Mutations in a minibinder against RimM

The target was ribosome maturation factor RimM from Bacteroides fragilis.

Target sequence: MIKREDVYKIGLFNKPHGIHGELSFTFTDDIFDRADCDYLICRLDDIFVPFFIEEYRFRSDSTALVKLEGVDTAERARMFTNVEVYFPVKHAEEAGPGELSWDFFVGFRVEDVRHGALGKVTDVDTSTVNTLFVVDRDGDELLIPAQEELIAGIDQKHKIITVDLPEGLLSLDECDDEES

Starting binder sequence: GVDFDKVEASLRIARRYIRAPGEDEEELRREAKRLFREAFGDVDIEIVDFLFERFERNYARIREIYD

Predicted starting complex, target first:
Amino acid sequence: MIKREDVYKIGLFNKPHGIHGELSFTFTDDIFDRADCDYLICRLDDIFVPFFIEEYRFRSDSTALVKLEGVDTAERARMFTNVEVYFPVKHAEEAGPGELSWDFFVGFRVEDVRHGALGKVTDVDTSTVNTLFVVDRDGDELLIPAQEELIAGIDQKHKIITVDLPEGLLSLDECDDEES
Amino acid sequence: GVDFDKVEASLRIARRYIRAPGEDEEELRREAKRLFREAFGDVDIEIVDFLFERFERNYARIREIYD
């Protein structure tokens, strides 16, 4: 069984394209074009399922048309409408340098240069134009902007990401609260 | 969760009739599909049946991904 920790999100199949089973694919990581790996992982009904790539072509820097093996009709392709697309971490680590999807850091511990440990990344929120790390800080949810400018360091071996957050971004009302 | 022992049993049956098609192919396929459906429990049956079709013909490649 493929576990969430074995994969990271690289994009979304939007909808069928044409009548022969092609899928419109919006991606944040072009690792599928850089790595020696001939499959993508789709999240279907909360399970991770591999699908082999038959062929693909780029439409832009962030979009492609993808043909999956065995998905040969528009009817079959409709099952992939708004389906999240993932890539194996092990095959991503084998590829050469390139831009990393922010989702690659799910499972990393986050440390701030001034505030120290902030918790563990549990998810990446892309529901708005501003991508956010969802960080579990001792059971509390902390939202941190996923921006290159805020990254001070990355230690992939120990799964630690160091951030340099603007003052005030962690502006929680930290009361000296004796009762809570 | 997914019962992987049942998935493996299902795909072993499928491998038999794919490698050596015969008179029992339909009966064996029904049994393989039954086990596959049982393995996935509460997952939508349309999704499970689609996965069976994919896994049925790609057993060796699928096994390598899960190994």

All structures and outcomes here were computed, with a prediction rather than an assay settling each comparison.

The starting binder, the first working design, was changed by R61→M, with no net effect on predicted binding. In the binder's third helix, R61 had formed salt bridges with target D38 and E69 and lain against target F52. Methionine kept only the F52 contact, and the pose shifted. The charge pairs therefore seemed dispensable, but the mutation was not kept.

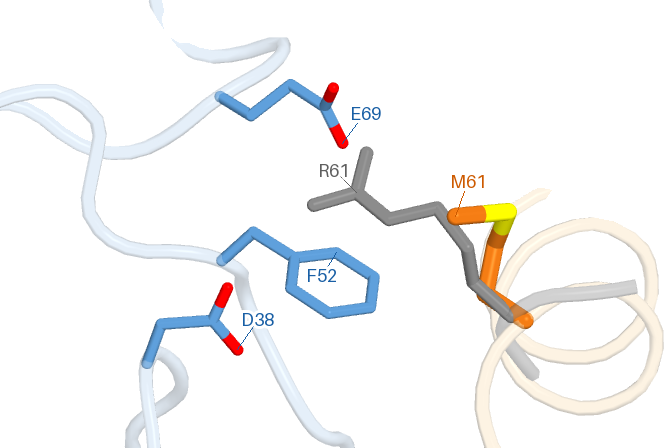
R61→M beside target D38, F52 and E69, with the old side chain gray, the new one orange and target residues blue. These views use one predicted model apiece and draw its polar contacts as dashes; only those that persist from model to model count as bonds in the text.

Relative to the working design, R61→I with Y66→M made the predicted interaction slightly weaker. In a shifted pose, I61 gave up the salt bridges and touched target Y39, P50 and F52. In the binder's terminal loop, Y66 had covered target M1, I2 and P50, whereas methionine reached only M1. Losing the broad aromatic ring may have been the cost, though the pair did not separate the two effects. Both were dropped.

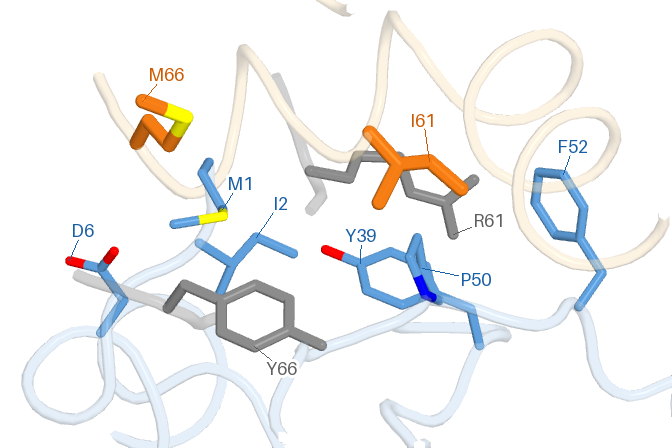
R61→I and Y66→M near target M1, I2, D6, Y39, P50 and F52, with the old binder laid onto the new pose.

With F4→Y in place, the target was predicted to be engaged about as well as before. F4, in the binder's first helix, had no steady partner, while tyrosine met target M1. Elsewhere, binder E53 lost its salt bridge to target R76, so gains and losses may have cancelled. F4 stayed.

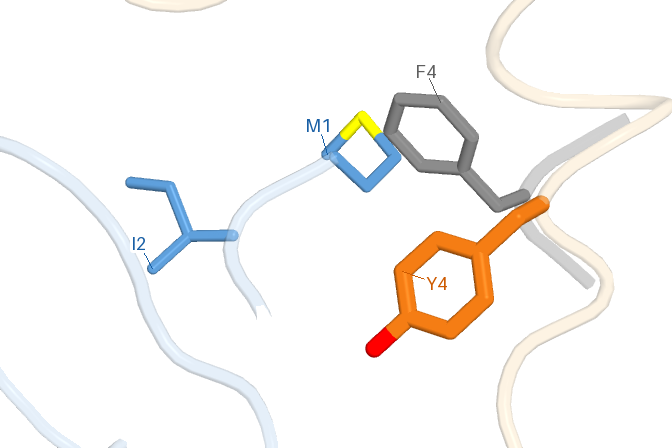
F4→Y near target M1 and I2, with the old binder superposed on the new pose.

When R63→A was introduced into the working design, modelled binding held steady. Neither side chain at this loop position made lasting contact with the target, which probably explained why removing a long, charged group mattered so little. The mutant was set aside.

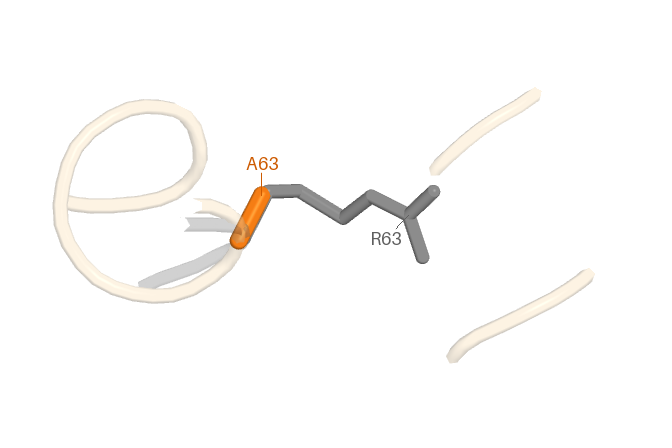
R63→A, with no target residue near enough to be drawn.

The binder bearing E8→D outperformed the working design in predicted binding. The mutation shortened an acidic side chain in the first helix, but neither version touched the target consistently. The only new contact was between binder R54 and target G70, so the contacts did not readily explain the gain. D8 was carried forward.

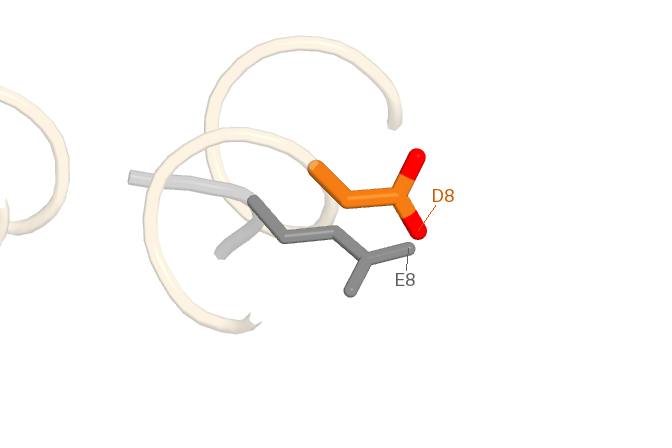
E8→D, with no target residue within drawing range.

The binder was next changed by V43→R and I47→R, and predicted binding was enhanced. Binder V43, in the loop before the third helix, had rested against target D45 and I47, and binder I47, within that helix, had also touched D45. Both arginines formed salt bridges with target D45, and R47 reached target M79 as well. The pose shifted, bringing binder F4 onto target D46 and I47. Positive side chains plausibly suited this acidic target loop better than hydrocarbon ones, although neither mutation could be credited alone. Both entered the working design.

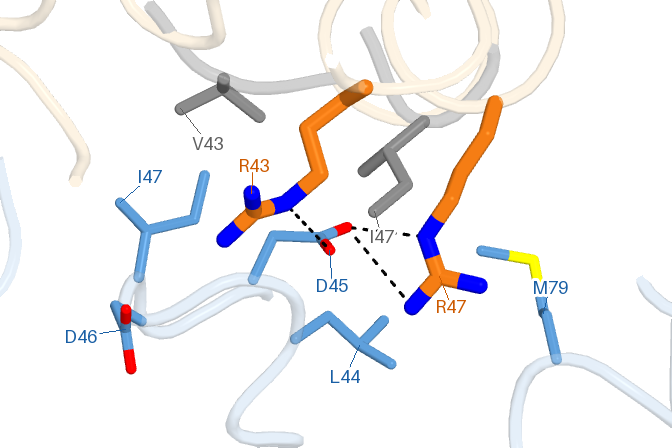
V43→R and I47→R among target L44, D45, D46, I47 and M79.

Compared with the working design, R47→L with I62→T made the computed interaction neither stronger nor weaker. Leucine retained the contact with target M79 but lost both the packing and the salt bridge at target D45. In the binder's terminal loop, threonine touched target Y39, P50 and F52, as isoleucine had. Either both mutations were minor or they offset each other, and the pair was not adopted.

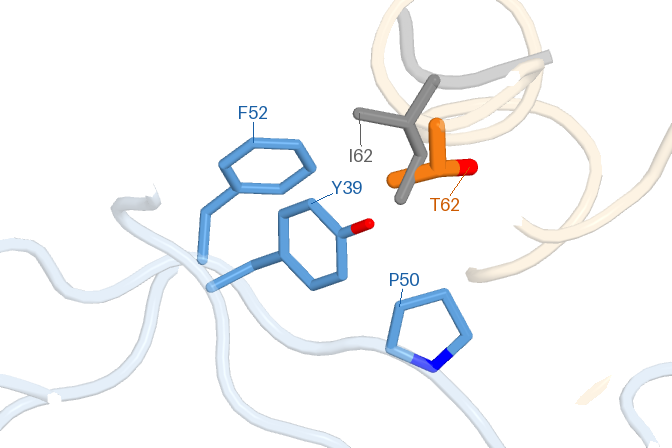
I62→T from the double mutant, beside target Y39, P50 and F52.

With F4→Y placed in the updated working design, predicted engagement of the target was about the same. By now binder F4 lay against target M1, D46 and I47. Tyrosine kept M1 and hydrogen-bonded to the D46 backbone, but left I47, and binder R43 lost its salt bridge to target D45. The added hydroxyl appeared to trade one interaction for another, and phenylalanine was retained.

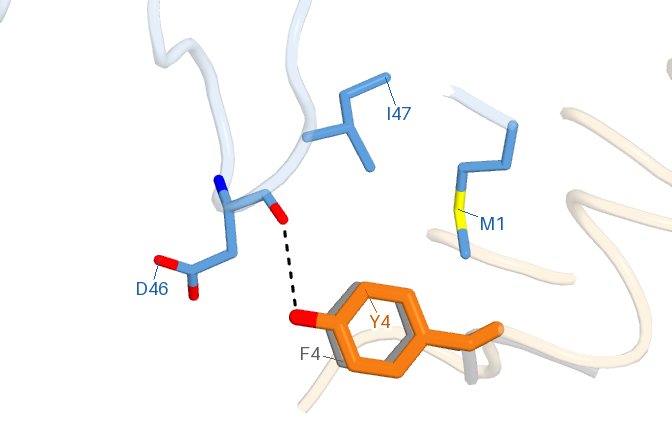
F4→Y beside target M1, D46 and I47.

When F50→Q was introduced, predicted binding declined sharply. From the binder's third helix, F50 had nestled against target F51, R76 and M79. The mutant could not be placed on the target with confidence, so its contacts were unknown. A polar amide was probably a poor substitute for a ring lying among aromatic, methionine and arginine side chains. F50 stayed.

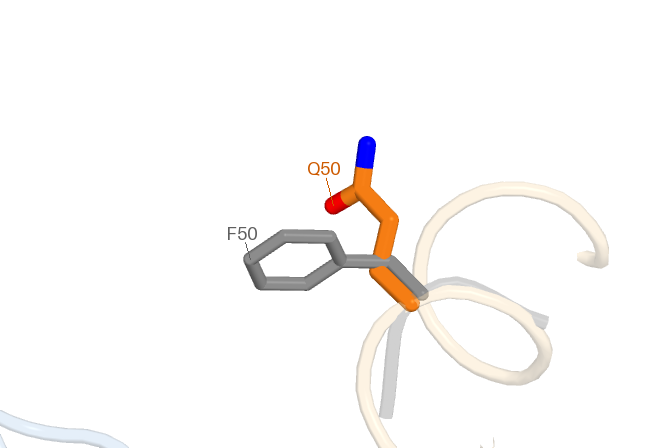
F50→Q, with the old binder laid onto the new pose.

The binder bearing R54→K and R61→H was predicted to underperform the working design by a wide margin. Binder R54, in the third helix, had lain along target V49 and F51 and hydrogen-bonded to the backbone of target E69. Binder R61 had touched target F52 and paired with the E69 side chain. No reliable arrangement emerged for the mutant. Shortening both arginines may have removed too much support around E69 at once, but neither mutation could be blamed individually. Both were discarded.

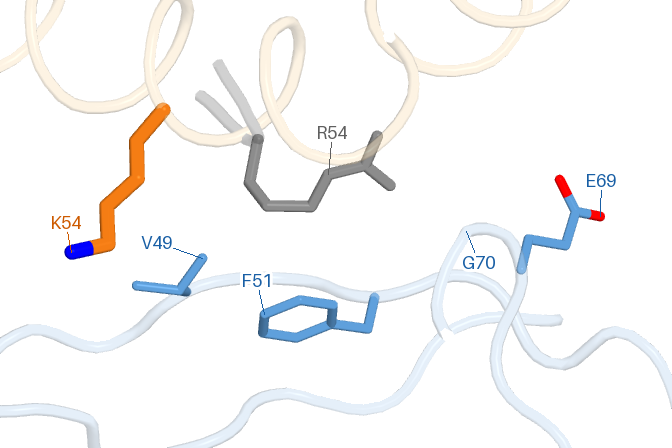
R54→K with target V49, F51, E69 and G70.

The binder was then changed by I62→T alone, and the predicted result was enhanced binding. The smaller, more polar threonine kept the same target neighbours, Y39, P50 and F52, so local contacts did not explain the gain. Elsewhere, binder D8 gained a hydrogen bond to the target M1 backbone, binder F36 met target I47, and binder N58 met target F52. T62 was carried forward. Since the same mutation had brought no benefit alongside R47→L, arginine appeared preferable at binder position 47, perhaps for its salt bridge to target D45.

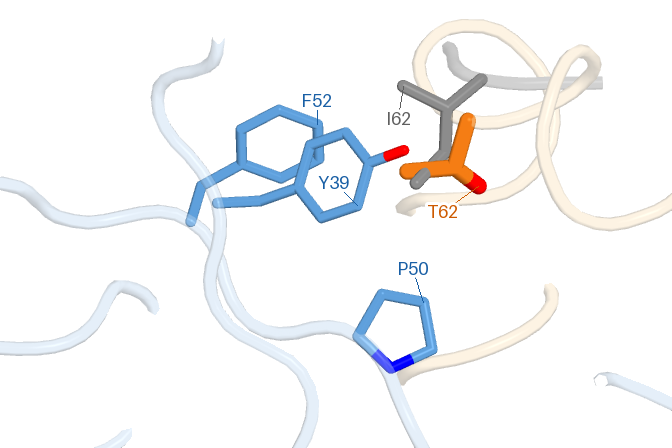
I62→T beside target Y39, P50 and F52.

Relative to the working design, N58→Y made the modelled interaction stronger. In the binder's third helix, asparagine had hydrogen-bonded to the backbone of target P50 and touched target F52. Tyrosine gave up that bond and spread across target Y39, P50 and F52, while binder T62 lost contact with Y39 and P50. A large ring probably fitted this patch of aromatic and proline rings better than a small amide did. Y58 joined the working design.

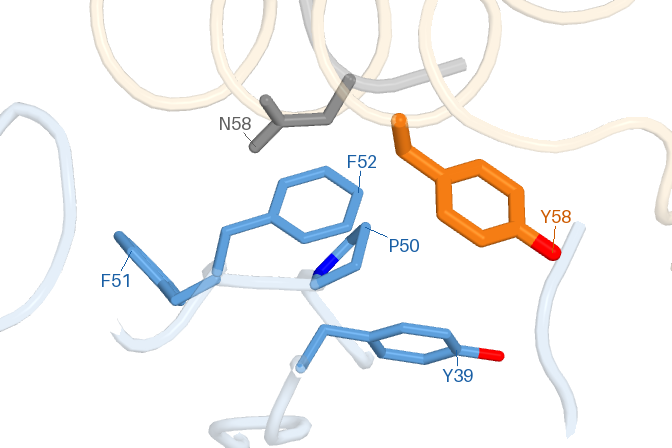
N58→Y beside target Y39, P50, F51 and F52.

With E64→T in place, the mutant was expected to engage the target as well as the working design did. In the binder's terminal loop, E64 had made hydrogen bonds to target Y39 and H91 and a salt bridge to target K90. Threonine merely leaned on K90. Those polar bonds may have been worth little, as is common where water competes for the same groups. E64 remained.

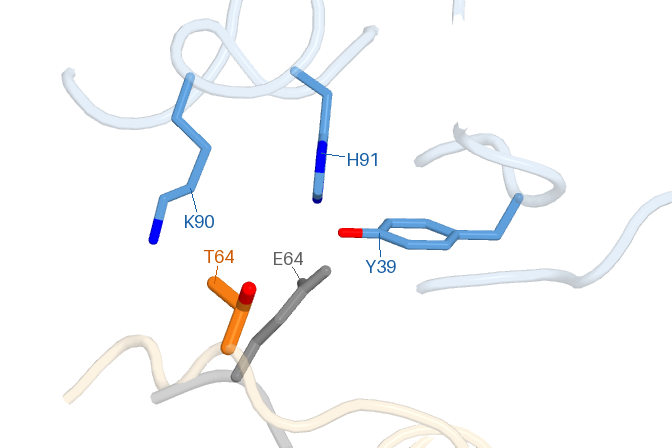
E64→T near target Y39, K90 and H91.

When E64→Y was introduced instead, computed binding again held steady. Tyrosine found no lasting partner, so the glutamate's links to target Y39, K90 and H91 all disappeared. This supported the inference that the position contributed little overall, and the mutation was not kept.

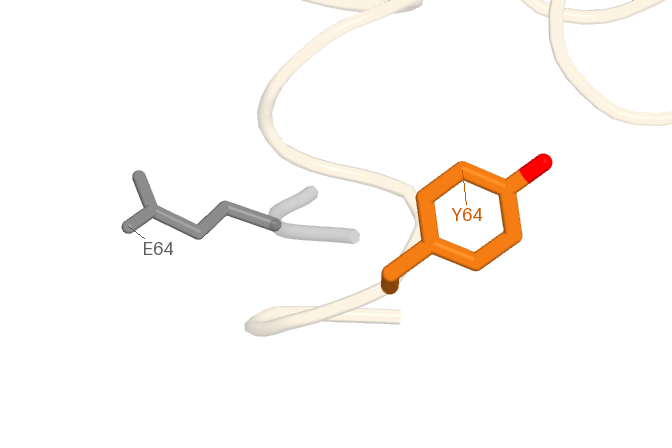
E64→Y, with the old binder superposed on the new pose and no target residue close enough to draw.

The binder bearing F55→V performed like the working design in the prediction. F55, in the third helix, had covered target I47, V49 and P50, whereas valine only grazed V49 and P50. New contacts elsewhere, including binder F50 with target F80 and a salt bridge from binder R54 to target E69, may have compensated for the missing ring. F55 was left in place.

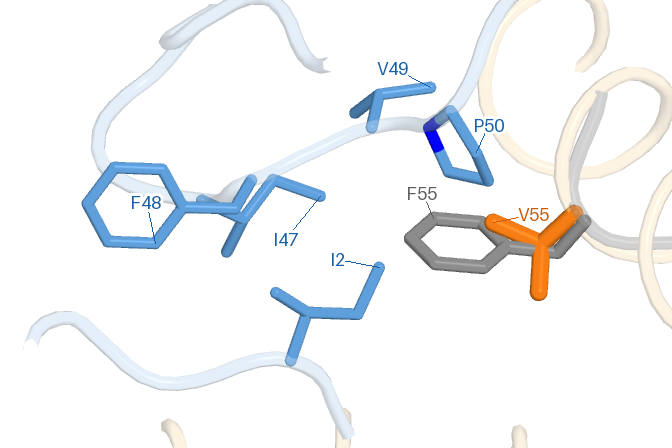
F55→V among target I2, I47, F48, V49 and P50.

The binder was changed by R61→I, this time alone, and no net effect on modelled binding followed. Like methionine earlier, isoleucine kept the contact with target F52 and lost the salt bridges to target D38 and E69. This pointed to Y66→M as the likelier source of the earlier slight loss, although the background had since changed. R61 stayed.

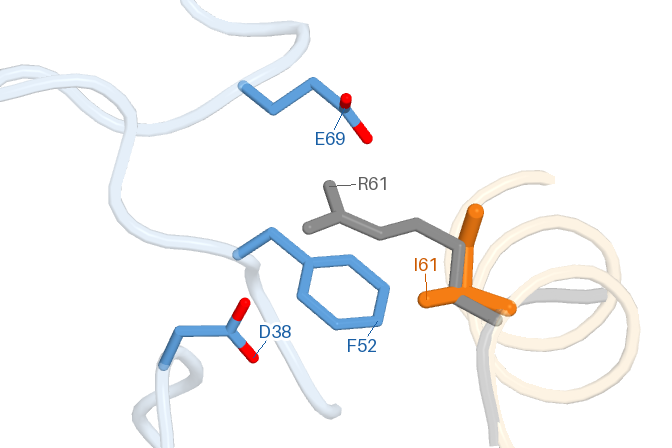
R61→I beside target D38, F52 and E69.

Against the working design, E64→Q left the predicted interaction neither stronger nor weaker. Glutamine touched target K90 and H91 and preserved the hydrogen bond to H91, but lost the K90 salt bridge and the bond to target Y39. A negative charge again seemed unnecessary here, and the working design was unchanged.

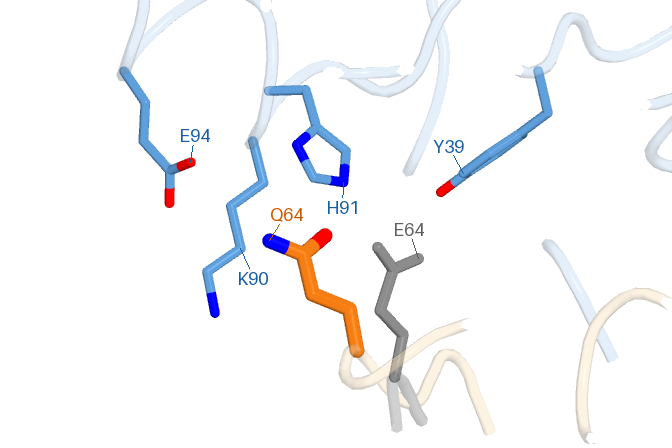
E64→Q near target Y39, K90, H91 and E94.

With R54→H in place, computed engagement of the target matched that of the working design. Histidine stayed against target F51 but lost the arginine's contact with target V49 and its hydrogen bond to the target E69 backbone. Neither seemed essential in this background, which contained Y58 and R61. The mutant was not taken further.

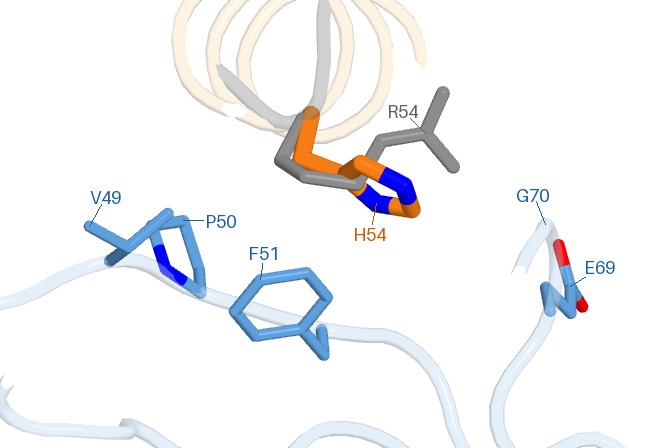
R54→H among target V49, P50, F51, E69 and G70.

When R54→Q was introduced, predicted binding also held steady. Glutamine lay along target V49 and F51 without the backbone bond to target E69. Since single replacements were tolerated at binder positions 54 and 61, the large loss with R54→K and R61→H may have reflected the combination, those particular side chains or the earlier background. R54 was retained.

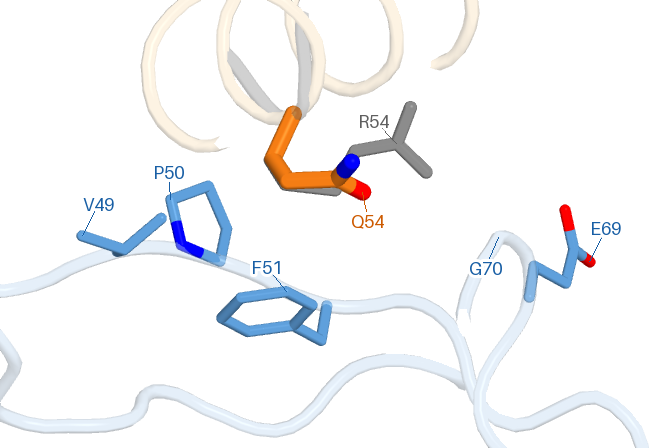
R54→Q among target V49, P50, F51, E69 and G70.

The best design overall was the one completed by N58→Y, carrying E8→D, V43→R, I47→R, N58→Y and I62→T. Its interface was modelled with confidence, and its predicted binding was far better than that of the start.

Final binder sequence: GVDFDKVDASLRIARRYIRAPGEDEEELRREAKRLFREAFGDRDIERVDFLFERFERYYARTREIYD

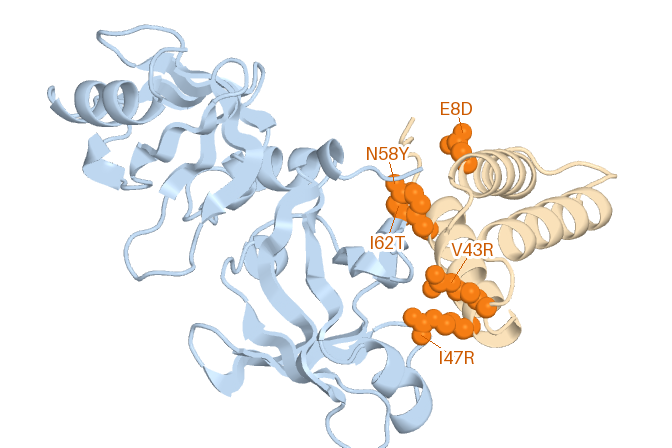
The whole final complex, with the target pale blue, the binder pale orange and the side chains that differ from the start as orange spheres.

Taken together, the predictions favored a binder that laid its third helix across the target's hydrophobic strand from I47 to F52. They favored aromatic rings at binder position 50, against target F51, R76 and M79, and at position 58, against target Y39, P50 and F52. Beside target D45 they preferred arginines at binder positions 43 and 47, with separate evidence only for 47. Binder D8 and T62 also helped, for reasons the contacts left unclear, and there was weaker support for keeping Y66.

Binder positions 4, 54, 55, 61, 63 and 64 accepted the single replacements tried, even where salt bridges or hydrogen bonds were lost. The changes to avoid, by these predictions, were replacing the ring of binder F50 with a polar side chain such as glutamine, and exchanging binder R54 and R61 together for lysine and histidine.